Fitting a minibinder to a Corynebacterium DUF402 protein

How does a helical binder satisfy a site that is part polar and part greasy? On this DUF402 domain-containing protein from Corynebacterium, a strand offers charged side chains and backbone hydrogen-bonding groups, while neighbouring helices present a largely nonpolar face.

Target: MSDATAAKPPKRELFDVAAGVNIDPKGYRRPVDRYRETPAGLYLARGSDHRDFHYLESWLLPGPGLRVSRFHRRPGSSYDFDLYLDVAEITPPPEPGGPWRSRDLYLDVVVAGDRVRMEDAGELTAAVSAGILGPAEAAAAIDRGWRAVAGIAAHGGDALAWLAGAGLRLDFADPDRIRPVPESAWADAGRVPGWAAAGRPR

Starting binder: MNERAKKLVEEFKEGLLEEFKEELKDFFIEQEDKLENLTESDYEKLVNLFKNFYAFQKLYEMGVVTKEEAVEKFKEVFKAIVKK

The predicted pose of the binder on its target:
Amino acid sequence: MSDATAAKPPKRELFDVAAGVNIDPKGYRRPVDRYRETPAGLYLARGSDHRDFHYLESWLLPGPGLRVSRFHRRPGSSYDFDLYLDVAEITPPPEPGGPWRSRDLYLDVVVAGDRVRMEDAGELTAAVSAGILGPAEAAAAIDRGWRAVAGIAAHGGDALAWLAGAGLRLDFADPDRIRPVPESAWADAGRVPGWAAAGRPR
Amino acid sequence: MNERAKKLVEEFKEGLLEEFKEELKDFFIEQEDKLENLTESDYEKLVNLFKNFYAFQKLYEMGVVTKEEAVEKFKEVFKAIVKK
């Protein structure tokens, strides 16, 4: 039986705190409104050109290996979830204020109301089969994803309560203070050539 | 809802490798009463768990996880879904 899911290298991003820029998985240099470094990790807030979302906030959490995002919907979007958790390898800089890096490890945990689900296990298995992701990395990704699912389910879908119980208190902006942003707040300043193709060697 | 959930579990079992059928046999017996009062949200979470466990079976066959690790994680998530 053929594998319907094509193998992809792990998506990577760079978070240039000093320059106020996020290099997204496709290599676009996205302006960032605010970075905040805390003992828990790195917070960022920026505009987005996604058809369903005009703004995003994320916490990069090296401890649990999660990026926790709140996406702010455009008026009329039917896409409806409260929080999105990417299982990722998150590398803080050696010194404060330096760039942060992430490698997406395929698994996502999606939270809507009291619902929690894990997505994209097929992409993970395909990456392991293709030799793109090592077995130890895959085992760690699975552990992180299922810890999140179990913890969030045990908290009735309240991912922030689950994280707070582990000492990770994540602040997000008041949704009523987020307004549609001008193109300059999410339009890129250029694209890094070859960024998406420069995944880690197997 | 309980009949629907019980059918879901039986169909899930048919897709398991024999060693996982044996490891989970007593667990499903122990959890049978928890399936009686599931909400639609709980049912959807079980559907998602079962799909993800089939990926775990593939990773087990590739040596990424042990049988014990896969079973223990499955039981933990299952219990979190069906308990209040």
């Amino acid at each position: 039986m053929s594998d319907a899911t094509a193998a992809k290298p792990p998506k990577r991003e760079l978070f240039d705190v000093a320059a106020g820029v996020n290099i997204d998985p496709k290599g676009y240099r996205r302006p960032v409104d605010r970075y905040r470094e805390t003992p828990a990790g790195l917070y960022l807030a920026r505009g987005s050109d996604h058809r369903d979302f005009h703004y995003l906030e994320s916490w990069l959490l090296p401890g649990p290996g999660l990026r926790v995002s709140r996406f702010h919907r455009r008026p009329g979007s039917s896409y409806d979830f409260d929080l999105y958790l990417d299982v990722a390898e998150i590398t803080p800089p050696p010194e404060p204020g330096g760039p942060w890096r992430s490698r997406d490890l395929y698994l996502d945990v999606v939270v809507a109301g009291d619902r929690v689900r894990m997505e994209d296990a097929g992409e993970l298995t395909a990456a392991v089969s293709a030799g793109i992701l090592g077995p130890a990395e895959a085992a760690a990704a699975i552990d992180r994803g299922w810890r999140a699912v179990a913890g969030i389910a045990a908290h009735g879908g309240d991912a922030l309560a689950w994280l707070a119980g582990a000492g990770l208190r994540l602040d997000f902006a008041d949704p009523d203070r987020i307004r549609p942003v001008p193109e300059s707040a999410w339009a890129d300043a250029g694209r890094v050539p070859g960024w998406a193709a420069a995944g880690r060697p197997r | 809802m309980n009949e629907r959930a019980k059918k879901l579990v039986e169909e899930f079992k048919e897709g398991l490798l024999e060693e996982f059928k044996e490891e989970l046999k007593d667990f499903f017996i122990e959890q049978e009463d928890k399936l009686e009062n599931l909400t639609e949200s709980d049912y959807e979470k079980l559907v998602n768990l079962f799909k993800n466990f089939y990926a775990f079976q593939k990773l087990y066959e590739m040596g990424v996880v042990t049988k014990e690790e896969a079973v223990e994680k499955f039981k933990e998530v299952f219990k979190a879904i069906v308990k209040k």

The binder has 84 residues, so every residue numbered above 100 here is the target's. Each round edits the working design, the best so far. All structures and effects come from computation, and none is confirmed by experiment.

Q: Is the binder weaker or stronger with Glu44 to Gln and Asn48 to Leu, both in helix 3?

A: Far weaker, by prediction, so neither edit stays. Glu44 forms a salt bridge with the target's Arg115, and Asn48 rests on Arg117 while hydrogen-bonding to the Met118 backbone. Gln lacks the charge and Leu the polar group, but the variant cannot be placed reliably, so blame is uncertain.

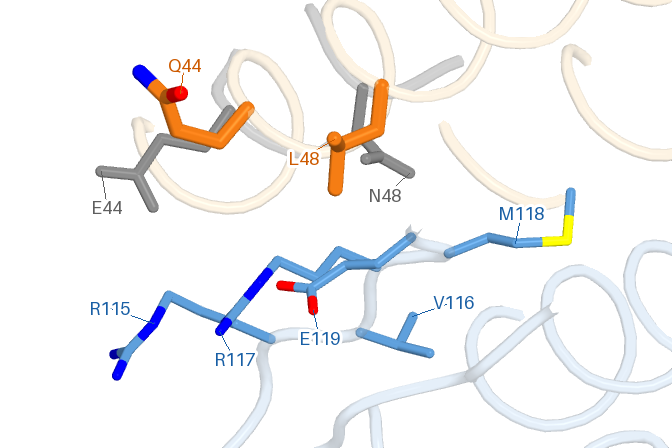
Asn48 to Leu and Glu44 to Gln beside target residues Arg115 to Glu119, with old side chains gray, new ones orange and the target blue. The close-ups each come from a single predicted structure, whose polar contacts are dashed; the text counts only contacts that most of the models share.

Q: Is Glu44 to Asp alone good or bad for binding?

A: Good, as modelled, and it enters the working design. Both acids pair with Arg115, so the contacts leave the gain unexplained. Perhaps the shorter side chain gives up less freedom in making the same salt bridge.

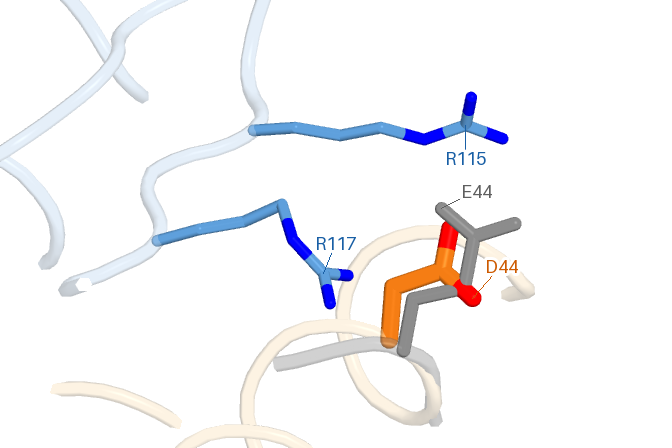
Glu44 to Asp with the target's Arg115 and Arg117.

Q: Does a variant with Asp44 to Ala and Phe56 to Ile, both in helix 3, gain or lose affinity?

A: Neither; predicted affinity is about conserved, and we retain Asp and Phe. Ala44 only grazes Arg115, while Ile56 keeps Phe's contacts with Ile142 and Trp146 but misses Met118. The salt bridge appears dispensable, at least in this combination.

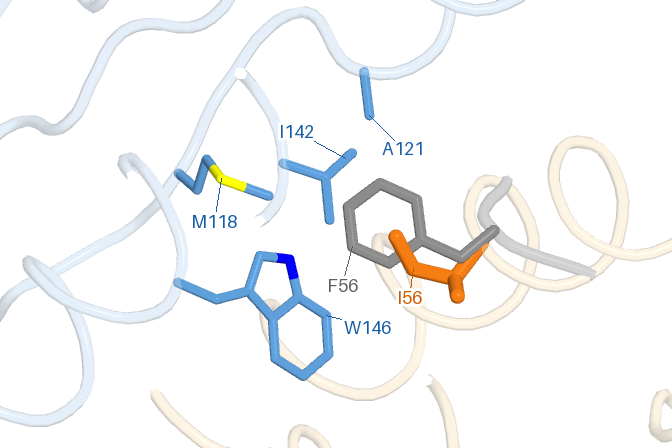
Phe56 to Ile with the target's Met118, Ala121, Ile142 and Trp146.

Q: Suppose the working design acquires Glu40 to Lys in helix 3, plus Ala70 to Tyr and Ala80 to Ser in helix 4. Which way would binding move?

A: Probably nowhere, so it stands unedited. Position 40 loses a marginal contact with Arg115, and Ser80 sits on Ala150 as Ala does. Tyr70 rests on Trp146, which Ala hardly reaches, yet the set brings no net benefit.

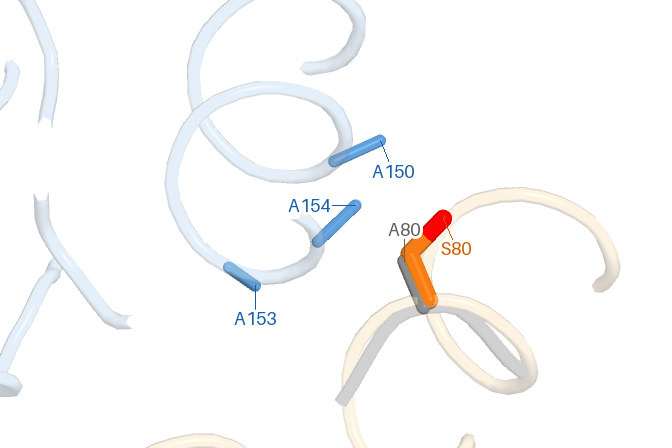
Ala80 to Ser with the target's Ala150, Ala153 and Ala154.

Q: Lys45 to Asn in helix 3, with Glu76 to Lys in helix 4: keep or toss?

A: Keep both; predicted binding improves. Lys45 leans on Val116, whereas Asn45 hydrogen-bonds to the backbone of Asp114 and Val116, a natural use of a short amide beside a strand. Lys76 reaches Ala150, and the binder's Ser41 and Asp44 gain contact with Arg115. Either edit could be responsible.

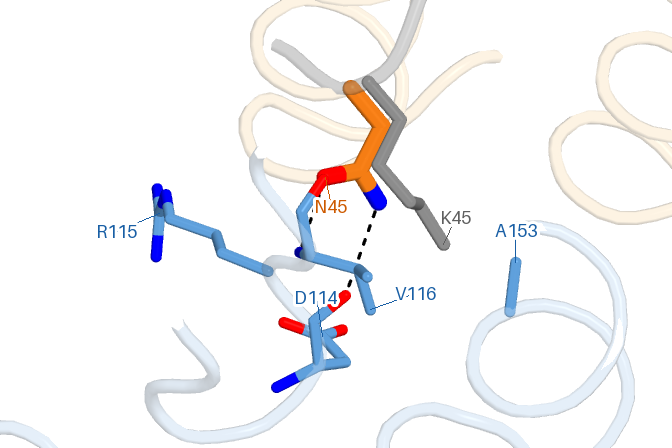
Lys45 to Asn with the target's Asp114, Arg115, Val116 and Ala153.

Q: Weaker or stronger with Asn45 to His?

A: Much weaker in the prediction, so Asn stays. His keeps the backbone hydrogen bonds and adds packing against Arg115 and Val116. However, Ser41 loses Arg115 and Lys76 loses Ala150, suggesting that the bulkier ring disturbs how the binder sits.

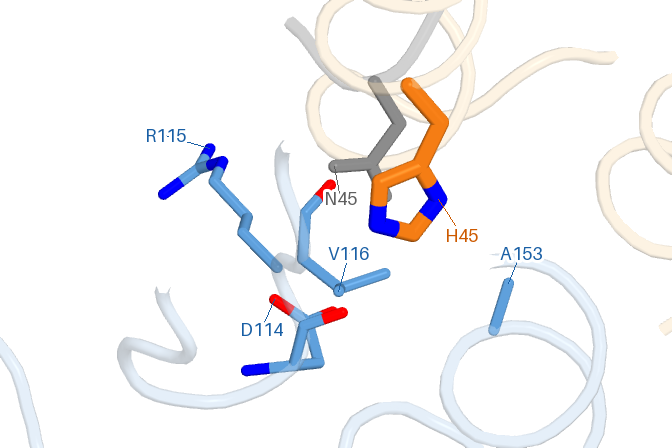
Asn45 to His with the target's Asp114, Arg115, Val116 and Ala153.

Q: Good or bad for binding: Leu49 to Met in helix 3, with Phe74 to Tyr and Lys76 to Phe in helix 4?

A: Bad, by computation, and all are dropped. Met49 still meets Trp146 and Phe76 still meets Ala150, but Tyr74 loses Phe's slight touch on Trp146. The binder's Lys73 also leaves Ile142, and Val77 leaves Val149 and Ala150, so helix 4 may sit less snugly.

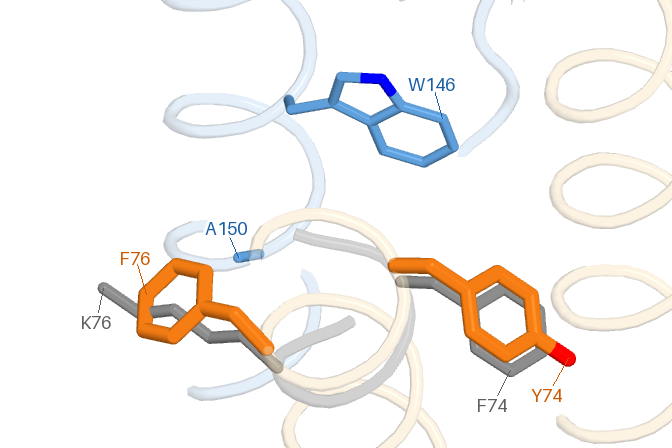
Lys76 to Phe and Phe74 to Tyr with the target's Trp146 and Ala150.

Q: Is affinity gained or lost with Asn45 to Lys, Phe56 to His and Met62 to Arg, all in helix 3?

A: Predicted affinity falls sharply, and we discard them. No dependable bound structure emerges, so the cause is conjecture. Asn45's amide is gone, and polar groups replace Phe56 against Met118, Ile142 and Trp146, and Met62 against Thr125, Val128 and Ser129. Burying them would mean a costly loss of water.

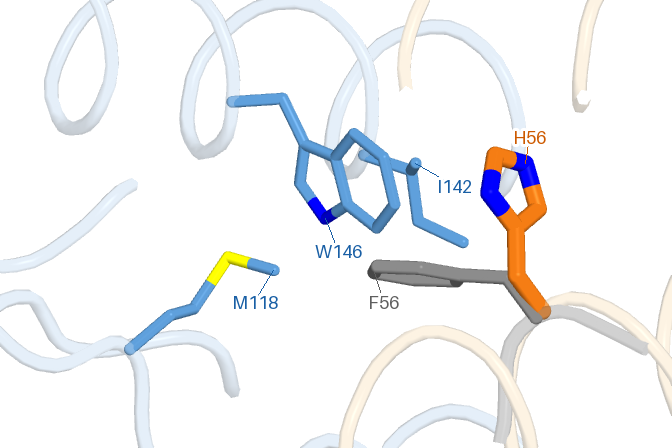
Phe56 to His with the target's Met118, Ile142 and Trp146.

Q: Where would binding go with Asn45 to Gln, Phe56 to Tyr and, in the loop after helix 3, Val65 to Ile?

A: Downward, most likely, so none is adopted. The longer Gln45 keeps the Val116 backbone bond but misses Asp114, and Ser41 loses its hydrogen bond to Arg115. Tyr56 gains a hydrogen bond to Trp146 but leaves Met118, while Ile65 remains peripheral. Poorer fit at either 45 or 56 is plausible.

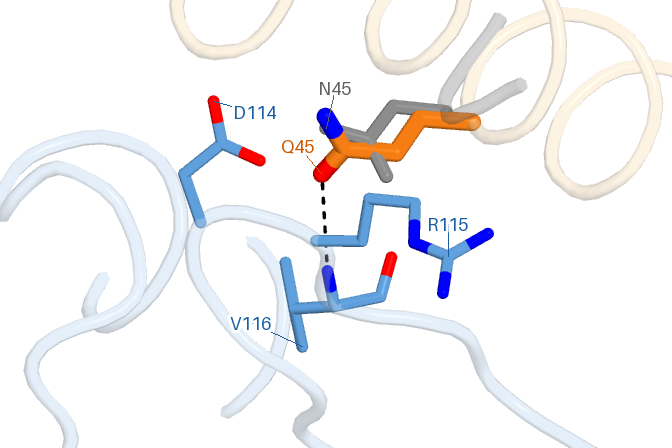
Asn45 to Gln with the target's Asp114, Arg115 and Val116.

Q: Keep or toss Ile29 to Glu and Glu32 to Ser in helix 2, together with Ala70 to Leu?

A: Keep all three; modelled binding improves. Positions 29 and 32 have no lasting target contact before or after, while Leu70 newly lies against Trp146, a suitable partner for a nonpolar side chain. Phe56 gains Ala121, although Leu59 and Val64 shed some packing. Leu70 is the tempting explanation, but it is not tested alone, and Tyr70 reaches the same ring in round 4 without a net gain.

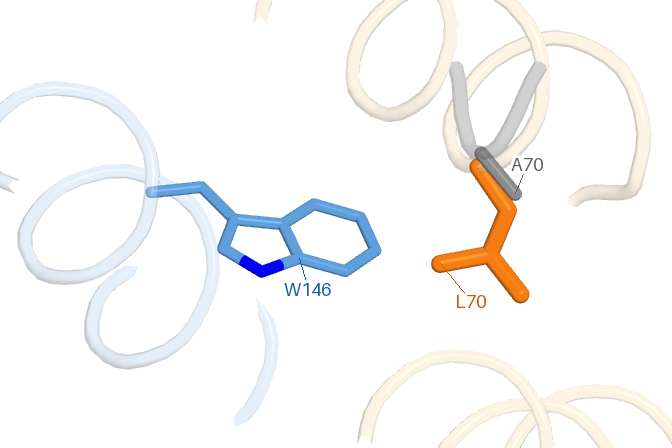
Ala70 to Leu with the target's Trp146.

Q: Weaker or stronger with Phe56 to Tyr, Leu59 to Met in helix 3, and Ala80 to Gln?

A: Weaker, as predicted, and the working design stands. Met59 adds Leu124 and Ile142 to Leu's contacts, and Gln80 extends to Ala154, but Tyr56 loses Leu107. Both sets containing Tyr56 decline, hinting that its hydroxyl suits this nonpolar patch poorly, though neither isolates it.

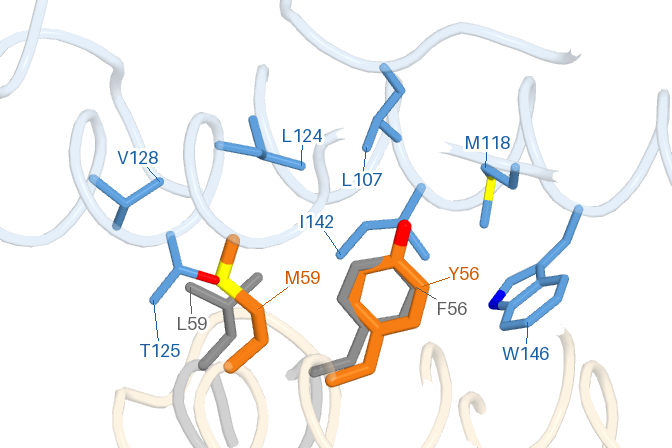
Phe56 to Tyr and Leu59 to Met with the target's Leu107, Met118, Leu124, Thr125, Val128, Ile142 and Trp146.

Q: Are Asn45 to Met, Asn48 to Met and Asn52 to Trp, along helix 3, good or bad for binding?

A: Very bad in the model, so the asparagines remain. The replacements pack widely, with Trp52 reaching from Leu107 to Val149 and bonding to the Glu119 backbone. But the asparagines' bonds to the backbone of Asp114, Val116 and Met118 disappear, and Phe56 loses Met118 and Ala121. Extra bulk seems a poor substitute for well-placed amides.

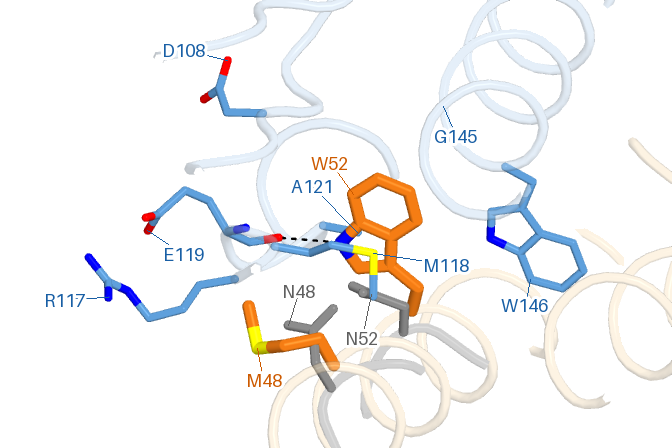
Asn52 to Trp and Asn48 to Met with target residues including Arg117, Met118, Glu119, Ala121 and Trp146.

Q: Do Glu40 to Met, Met62 to Ser and Lys83 to Ile, near the binder's end, gain or lose affinity?

A: Neither; computed affinity holds about level, and none is carried forward. Position 40 still only brushes Arg115, and 83 stays clear of the target. Ser62 gives up Met's packing on Val128 and Ser129, but the binder's Val64 picks up Val128, possibly compensating.

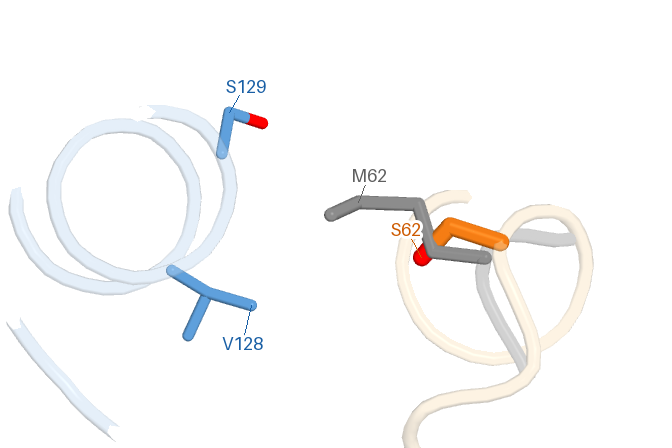
Met62 to Ser with the target's Val128 and Ser129.

Q: If the loop residue Val64 becomes Met, which way would binding move?

A: It is expected to stay about flat, so Val remains. Met keeps the contact with Pro135 and adds Val128, but extra reach at this edge apparently buys little.

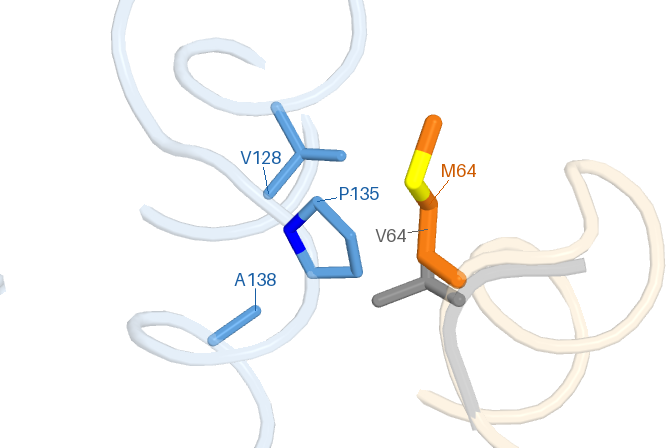
Val64 to Met with the target's Val128, Pro135 and Ala138.

Q: Glu40 to Tyr: keep or toss?

A: Either would do, since predicted binding hardly changes, and we retain Glu. It skims Arg115, and Tyr finds no stable partner. Like the Lys and Met variants, this suggests that position 40 contributes little.

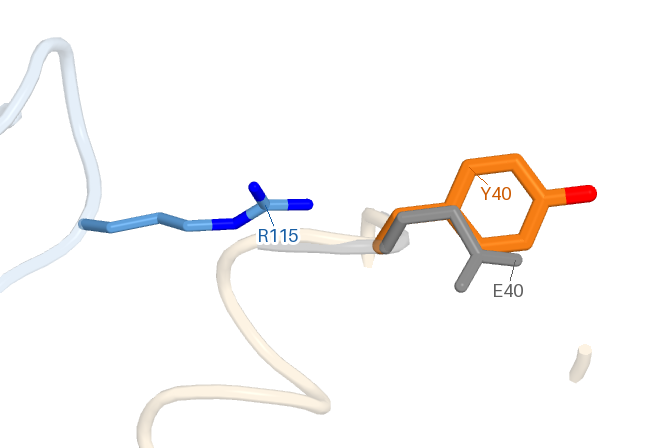
Glu40 to Tyr with the target's Arg115.

Q: Weaker or stronger with Ser41 to Arg in helix 3?

A: Neither, by prediction, and Ser stays. Ser41 hydrogen-bonds to Asp114, whereas Arg lies against Asp114 and Arg115 without forming a salt bridge. Asn45 loses its Asp114 backbone bond, so added packing may offset lost hydrogen bonds.

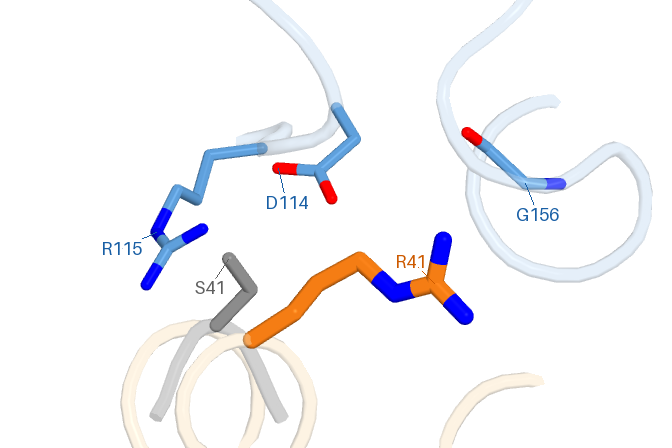
Ser41 to Arg with the target's Asp114, Arg115 and Gly156.

The best design overall comes from round 10. It carries Ile29 to Glu, Glu32 to Ser, Glu44 to Asp, Lys45 to Asn, Ala70 to Leu and Glu76 to Lys, and is predicted to bind far better than the start, with a confidently modelled interface.

Final binder: MNERAKKLVEEFKEGLLEEFKEELKDFFEEQSDKLENLTESDYDNLVNLFKNFYAFQKLYEMGVVTKEELVEKFKKVFKAIVKK

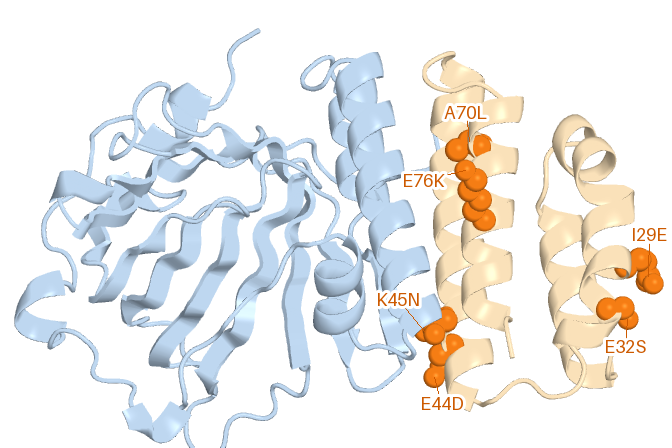
The final complex, target pale blue and binder pale orange, with side chains that differ from the start as orange spheres.

So what does this target want? Along its strand, the predictions favor short polar side chains on the binder: Asn45, Asn48 and Asn52 bonding to the backbone, Asp44 beside Arg115 and, less strictly, Ser41 beside Asp114. On its helices, they favor nonpolar packing, with Phe56 spanning Met118, Ile142 and Trp146, and Leu59 against Thr125 and Val128. Leu49, Leu70, Phe74 and Val77 gather around Trp146, as does Lys73, which also pairs with Asp143.

The predictions argue against His at 45 and, with less certainty because those edits come in groups, against larger replacements for the asparagines or polar rings at 56. Positions 40, 62 and 64 tolerate some change without reward, and added contacts alone do not ensure better predicted binding.